The target is serine acetyltransferase from Paenibacillus.

Target sequence: MESYRKNGTTFLNHLHSDQYAIFLWFLSNTVWKESGNTALANKIFYINKALHGFSCMYDTNLPNIFLLFHTVGTVLGKAEYSDFLVVGQGSTVGAQNGIYPKLGKGVSLLPYSSIVGNCIIGDRVSVGIGASVYEKNIESGMVVYREMDGSIRCKFKQRCWAQQHFLIDI

Starting minibinder sequence: MDEIIKEYENSGDPEALAFVKTIIETLKIVKEASEKSKISEADKKAFKKGPERVEEASKASKGFDASMFLRAFRAVLS

Modelled complex:
């Protein structure tokens, strides 16, 4: 994760793009919820997808507090999300056989990770780079990671990945 | 609008200025689409509430400063 430098250029460039993607998503969702103008909400969704490579439909129930990093290739489906979500680029939350995952608070998807199908994901779970959770439940506090041979493993970690990005203890 | 652009011109940061201009251009597209719809007045409520949700998210996060987006948004869609 990039630490914020005191010269303004590095801060502005990185934060502008990721924050812009979050802003456009909130705008699209709020248009849908408050005005019902689905044509406008859909246009904002397409703009966000075109600019940032971020695919998240305007009627998805993302939490009130979440962060996106680098966004390109990320697809967030209509799962159940909770606050303090952190999502790196190229990550997927999606359905299998019409069933979407349910994510607890403080879940992080590190780059190129995925959570797909009937998954109940506990609080403070981190899905590591390139790791996938498919049709499995993961207990709170676990780090899911991919071994060199492709096997998926879990280990407990006291402080979740997401915590570094939020002022409130998760 | 001109006030926001002038502020970034005075900052001496050409990348920030270019980014702010890009945000403004995008928001003009959104505004035009809203004005062409038959429910553009309902969209104004959303244009007020959307920034409020972003501001709440910003307060909870380390290093997430939404002020530039909110100022640009209000300048274009007010």
């Amino acid at each position: 994760m990039e630490s914020y430098r005191k010269n303004g250029t590095t801060f502005l460039n990185h934060l502008h793009s990721d924050q812009y993607a979050i802003f456009l998503w909130f705008l699209s969702n709020t248009v849908w919820k408050e005005s019902g103008n689905t044509a406008l909400a859909n246009k904002i969704f397409y703009i966000n997808k075109a600019l940032h490579g971020f695919s998240c439909m305007y009627d998805t129930n993302l939490p009130n507090i979440f962060l996106l990093f680098h966004t390109v290739g990320t697809v967030l489906g209509k799962a159940e999300y909770s606050d303090f979500l952190v999502v790196g680029q190229g990550s997927t939350v999606g359905a299998q056989n019409g069933i979407y995952p349910k994510l607890g608070k403080g879940v992080s998807l590190l780059p190129y990770s995925s959570i797909v199908g009937n998954c109940i994901i506990g609080d403070r779970v981190s899905v590591g780079i390139g790791a996938s959770v498919y049709e499995k439940n993961i207990e709170s506090g676990m780090v899911v990671y991919r071994e060199m041979d492709g096997s998926i493993r879990c280990k407990f970690k006291q402080r979740c990945w997401a915590q570094q990005h939020f002022l409130i203890d998760i | 609008m001109d006030e926001i652009i002038k502020e970034y011109e005075n900052s001496g940061d050409p990348e920030a200025l270019a980014f702010v201009k890009t945000i403004i251009e995008t928001l003009k597209i959104v505004k035009e689409a809203s004005e062409k719809s038959k429910i553009s007045e309902a969209d104004k409520k959303a244009f007020k509430k959307g920034p409020e949700r972003v501001e709440e998210a910003s307060k909870a996060s380390k290093g997430f400063d939404a002020s530039m987006f909110l100022r640009a948004f209000r300048a274009v869609l007010s």

All structures and binding outcomes here are computational predictions, not assay results.

## Trial 1

The substitution set Phe19Met, Ala46Val and Lys59Ser is predicted to fall far below the starting design. No reliable pose emerges. Originally, binder Phe19 rests on target His16, Ser17 and Tyr20, Ala46 fits against target Thr30 and Val31, and Lys59 only grazes the target. Losing the ring or crowding the alanine's site may be responsible.

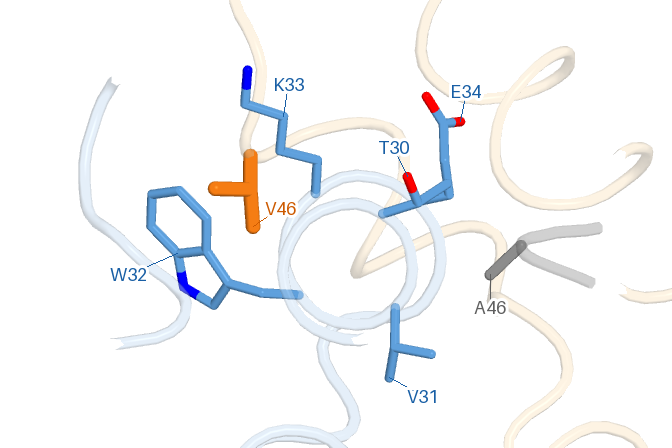
Ala46Val overlaid on the earlier pose near target Thr30 and Val31, with the old side chain gray, the new one orange and target residues blue. Each close-up shows one of several predicted models, with close polar atoms joined by dashes; some don't hold up in repeat predictions, and the text doesn't count them.

## Trial 2

Thr26Met and Asp43Lys yield a much looser predicted binder than the starting design, again without a credible pose. Binder Thr26 hydrogen-bonds to target Tyr20, and Asp43 to target Ser35 and Asn37. Methionine lacks the hydroxyl and lysine's amine cannot accept hydrogen bonds, so both polar anchors may be compromised.

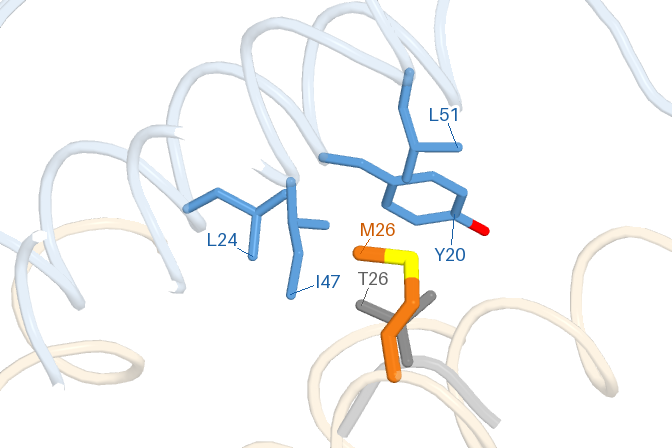
Thr26Met beside target Tyr20 and Ile47.

## Trial 3

With Val30Arg and Phe47Met, the modelled complex seems far more loosely bound, and the starting design remains the running best. The variant has no dependable pose. Binder Val30 normally meets target Ile44, and Phe47 covers target Leu27 and Leu40, a greasy surface that probably suits a charged arginine poorly.

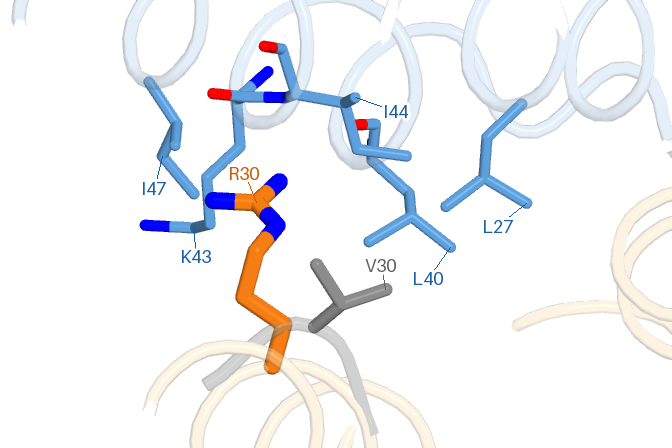
Val30Arg overlaid on the earlier pose near target Leu40, Lys43 and Ile44.

## Trial 4

Provided Ile23Val, Ala42Lys and Gly50Ala are present, the binder's hold is expected to tighten greatly. All three carry forward into the new running best.

Binder Gly50 only brushes target Thr30, whereas alanine packs against it and target Leu27, plausibly filling a gap while steadying the helix. Val23 stays on target Tyr20 and adds a hydrogen bond to it through the binder's backbone. Lys42 keeps the contact with target Ser35. The gain cannot be assigned to any one substitution.

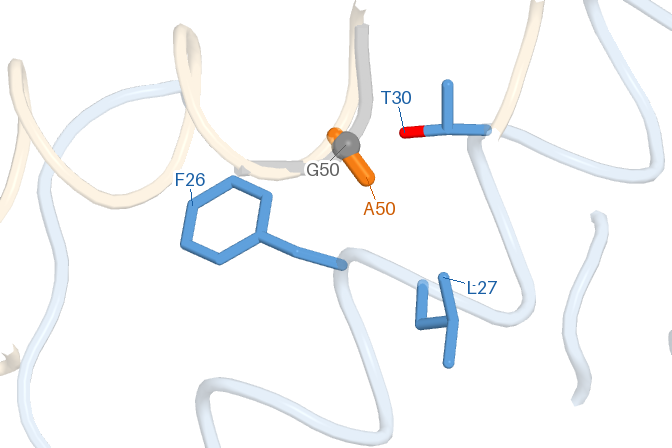
Gly50Ala beside target Leu27 and Thr30.

## Trial 5

Asp43Tyr, Val54Met and Ala57Gln are predicted to underperform the running best by a wide margin. No pose is trustworthy. The set removes the carboxylate that bonds to target Ser35 and Asn37, and enlarges two small binder residues lying against target Phe26, where there may be little spare room.

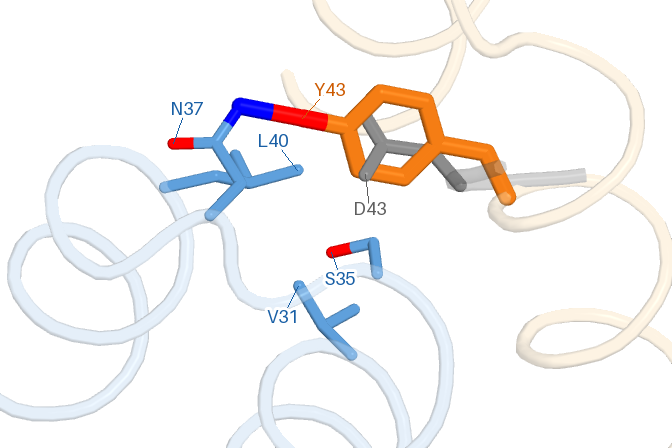
Asp43Tyr near target Ser35, Asn37 and Leu40.

## Trial 6

Glu15Lys, Phe69Tyr and Phe73Met produce a much weaker predicted binder than the running best. Binder position 15 has no steady contact either way. Tyr69 retains its packing and adds a hydrogen bond to the backbone of target Tyr20, while Met73 still meets target Phe23 and Leu27. These contacts do not explain the decline, though binder Val23 and Thr26 each lose an interaction elsewhere.

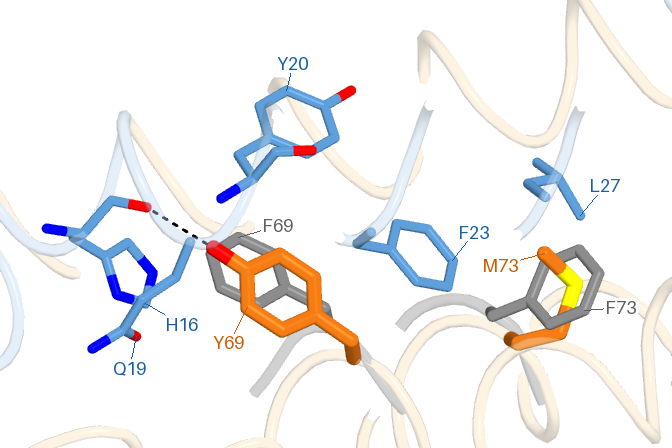
Phe69Tyr and Phe73Met near target Tyr20, Phe23 and Leu27.

## Trial 7

With Thr26Met, Leu27Met and Phe64Lys, the complex seems far less stable in prediction than the running best. Binder Met27 packs more fully on target Tyr20 and Phe23, but Met26 leaves target Ile47 and bonds to Tyr20 only through its backbone. Lys64 abandons target Gln19 and Ile22, touching target Leu67 and Phe69 instead. A flexible, charged chain is probably a poor replacement for that ring.

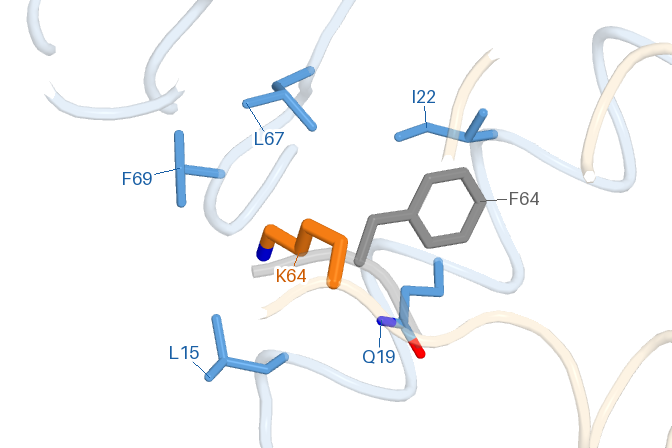
Phe64Lys among target Gln19, Ile22, Leu67 and Phe69.

## Trial 8

If Thr26Ile, Ser34Ile and Phe64Val are present, the predicted hold loosens sharply against the running best. The pose shifts. Binder Ile34 gains packing on target Leu40, but Ile26 loses the hydrogen bond to target Tyr20, and Val64 keeps only target Gln19. The new hydrophobic contact apparently cannot repay these losses.

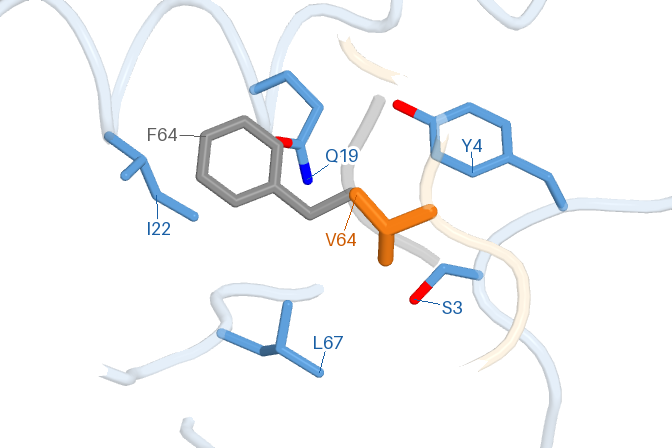
Phe64Val near target Gln19, Ile22 and Leu67.

## Trial 9

The set Ala16Val, Phe19Arg and Phe73Tyr is computed to trail the running best by far. In a shifted pose, binder Arg19 finds no lasting partner where phenylalanine covered target Ser17 and Tyr20. Val16 only grazes target Leu12, and Tyr73 keeps target Phe23 but loses Leu27. The missing ring at position 19 is a plausible contributor.

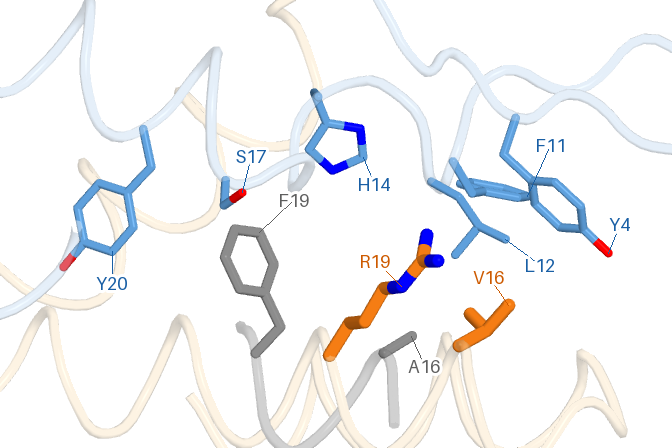
Phe19Arg and Ala16Val near target Leu12, Ser17 and Tyr20.

## Trial 10

Thr22His and Ile39Tyr yield a tighter predicted binder, and both carry forward into the new running best. Binder Thr22 makes only glancing contact with target Leu51, whereas histidine packs on Leu51 and Tyr20 and hydrogen-bonds to the latter. Tyr39 extends the contact with target Asn37 to Gly36. Either ring, or both, may help by reaching surface that the smaller residues leave uncovered.

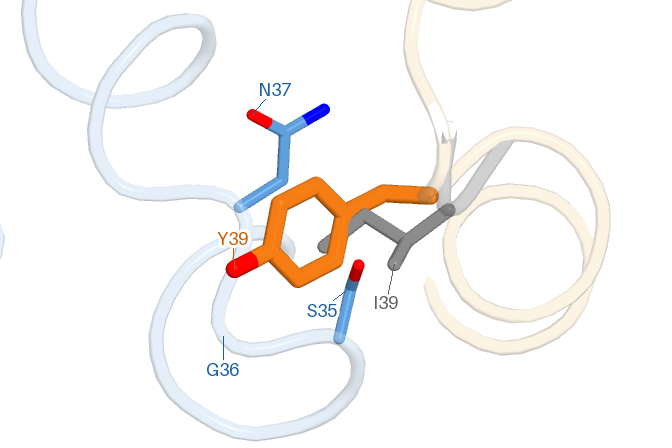
Ile39Tyr against target Gly36 and Asn37.

## Trial 11

With Phe19Leu, Tyr39Leu and Lys42Ala, the modelled complex seems much looser than the running best. Binder Leu19 keeps target His16 but loses Tyr20, and Leu39 slips off target Gly36 and Asn37. Ala42 still meets target Ser35, while binder His22 loses its hydrogen bond. Hydrophobicity alone seems insufficient to replace the flat rings.

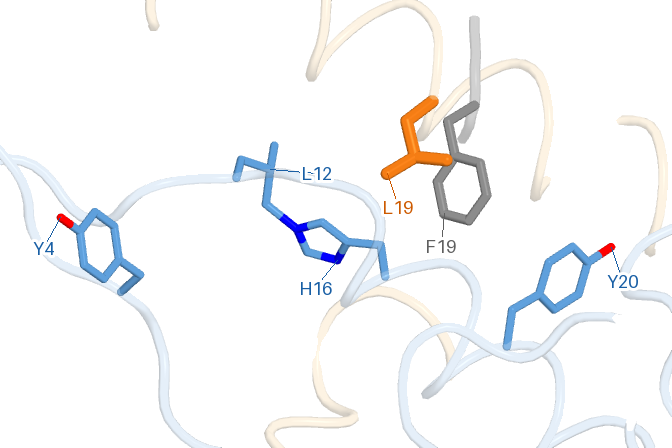
Phe19Leu near target His16 and Tyr20.

## Trial 12

Given Glu15Asp and Phe73Tyr, the binder's hold is expected to stay about the same, and the running best is retained. Binder Asp15 merely skims target Leu12, and Tyr73 packs on target Phe23 and Leu27 as phenylalanine does. This tolerance suggests that the drop in trial 9 owes more to Ala16Val or Phe19Arg.

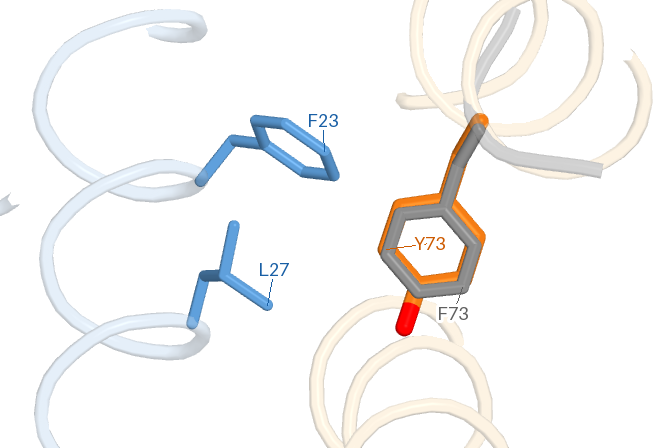
Phe73Tyr against target Phe23 and Leu27.

## Trial 13

Phe19Pro and Ser34Gln are predicted to fall well short of the running best. No convincing pose forms. Proline removes the binder's ring from target His16 and Tyr20 and, lacking a backbone NH, may disturb its helix. Binder Ser34 has only a faint contact with target Leu40 to lose.

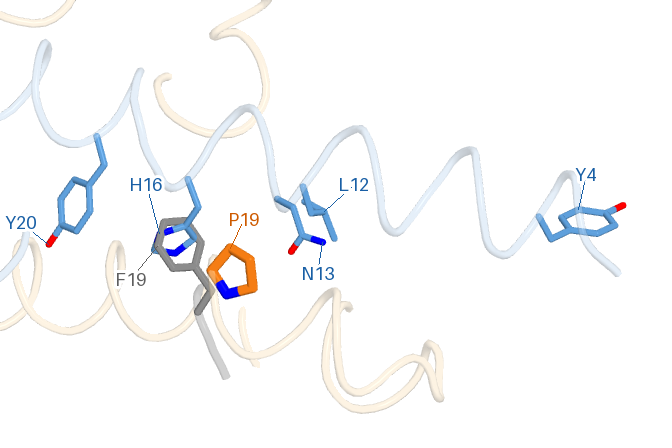
Phe19Pro near target His16 and Tyr20.

## Trial 14

Glu15Met, Lys42Trp and Ala46Lys give a far looser predicted binder than the running best. Binder Met15 makes no steady contact, and Trp42 loses target Ser35. Lys46 only skirts target Thr30 and Glu34, forming no salt bridge, where alanine sits snugly on Thr30 and Val31. As in trial 1, position 46 may need a small residue.

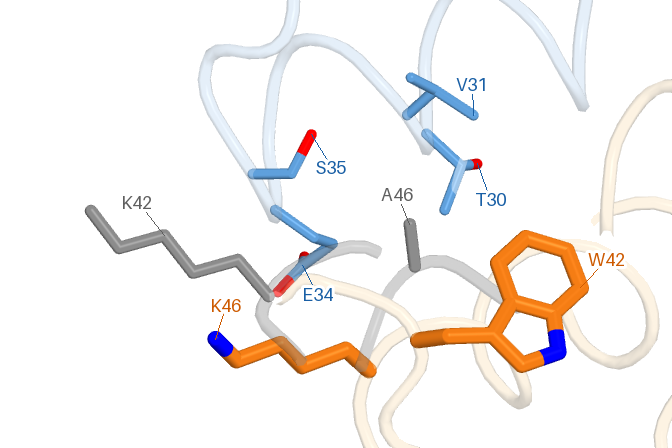
Ala46Lys and Lys42Trp near target Thr30, Val31, Glu34 and Ser35.

## Trial 15

With Ala16Trp, Leu27Tyr and Phe64Leu, the complex seems much more weakly bound in prediction than the running best. Its pose is unresolved. Larger rings may crowd the spots where binder Ala16 meets target Leu12 and binder Leu27 meets target Phe23, while leucine may cover target Gln19 and Ile22 less well.

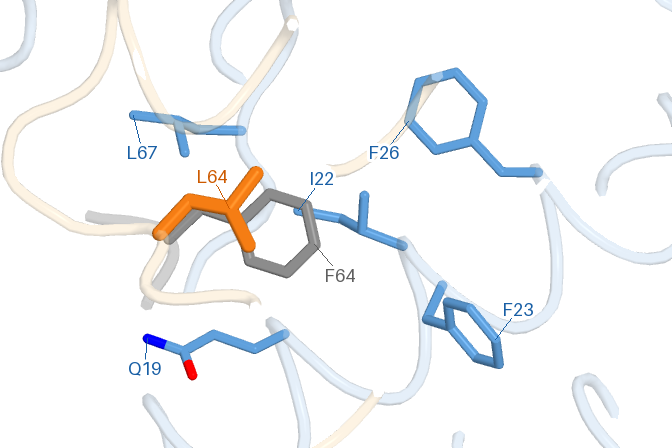
Phe64Leu near target Gln19 and Ile22.

## Trial 16

Provided Tyr8Leu, Asp13Glu and Val23Ile are present, the hold is expected to slacken greatly relative to the running best. Binder Leu8 loses the tyrosine's packing on target Tyr4, Glu13 stays marginal, and Ile23 still meets target Tyr20. Hydrogen bonds from binder His22 to Tyr20 and Gly63 to target Gln19 also disappear, so the cost may be spread across the interface.

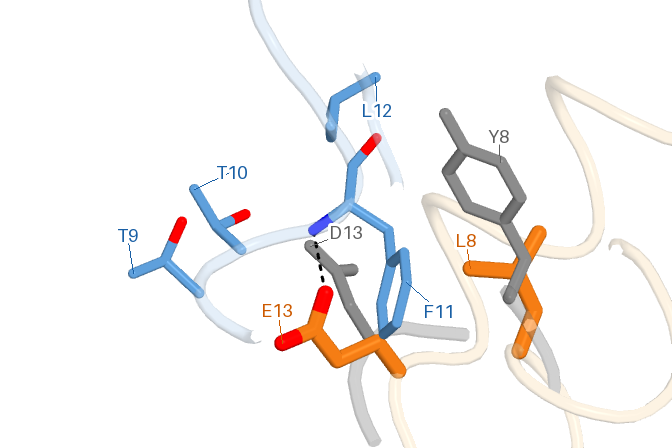
Asp13Glu and Tyr8Leu near target Thr9 and Leu12, with the old binder overlaid on the new pose.

## Trial 17

The set Phe19Gly, Arg53Val and Phe69Gln is predicted to underperform the running best. Binder Gly19 has no steady contact, and Gln69 loses target Gln19. Val53 keeps target Phe26 and removes a like charge near target Lys33, but gives up hydrogen bonds to target Asn29 and Thr30. Binder His22 and Thr26 also lose their bonds to target Tyr20. The contacts do not explain why this drop is milder than others involving Phe19.

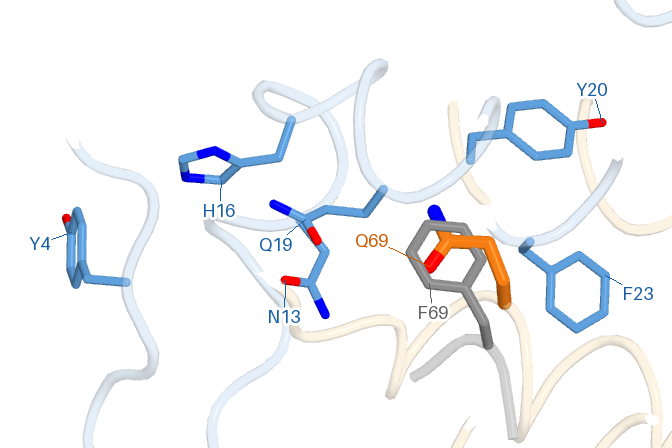
Phe69Gln near target Gln19, Tyr20 and Phe23.

## What the predictions favor

The overall best is the trial 10 design, carrying Thr22His, Ile23Val, Ile39Tyr, Ala42Lys and Gly50Ala. It is predicted to bind far better than the start, with a confidently modelled interface.

Final sequence: MDEIIKEYENSGDPEALAFVKHVIETLKIVKEASEKSKYSEKDKKAFKKAPERVEEASKASKGFDASMFLRAFRAVLS

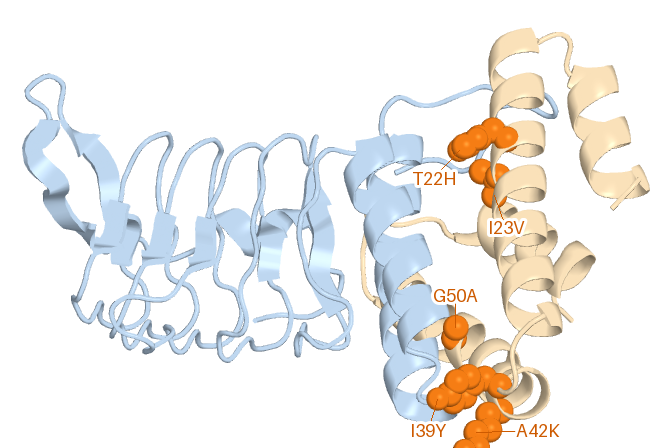
The final complex, with the target pale blue, the binder pale orange and side chains that differ from the start as orange spheres.

Because substitutions come in sets, preferences at single positions are inferences. The predictions favor surrounding target Tyr20 with binder Phe19, Val23 and Phe69, plus hydrogen bonds from His22 and Thr26. They favor hydrophobic side chains at binder positions 27, 30, 47, 54 and 73 over target Phe23, Phe26, Leu27, Leu40 and Ile44, with either phenylalanine or tyrosine at 73. Small residues suit binder positions 46, 50 and 57, close against the target helix.

Toward the edges, the favored binder has Asp43 bonding to target Ser35 and Asn37, Arg53 bonding to target Asn29 and Thr30, and rings at positions 8, 39 and 64. Binder Ala60 and Lys62 add backbone hydrogen bonds to target Leu167 and His165. The changes to avoid are replacing Phe19 or Phe64, removing the polar groups of Thr26 or Asp43, placing charge on the hydrophobic patch, and enlarging the close-fitting alanines.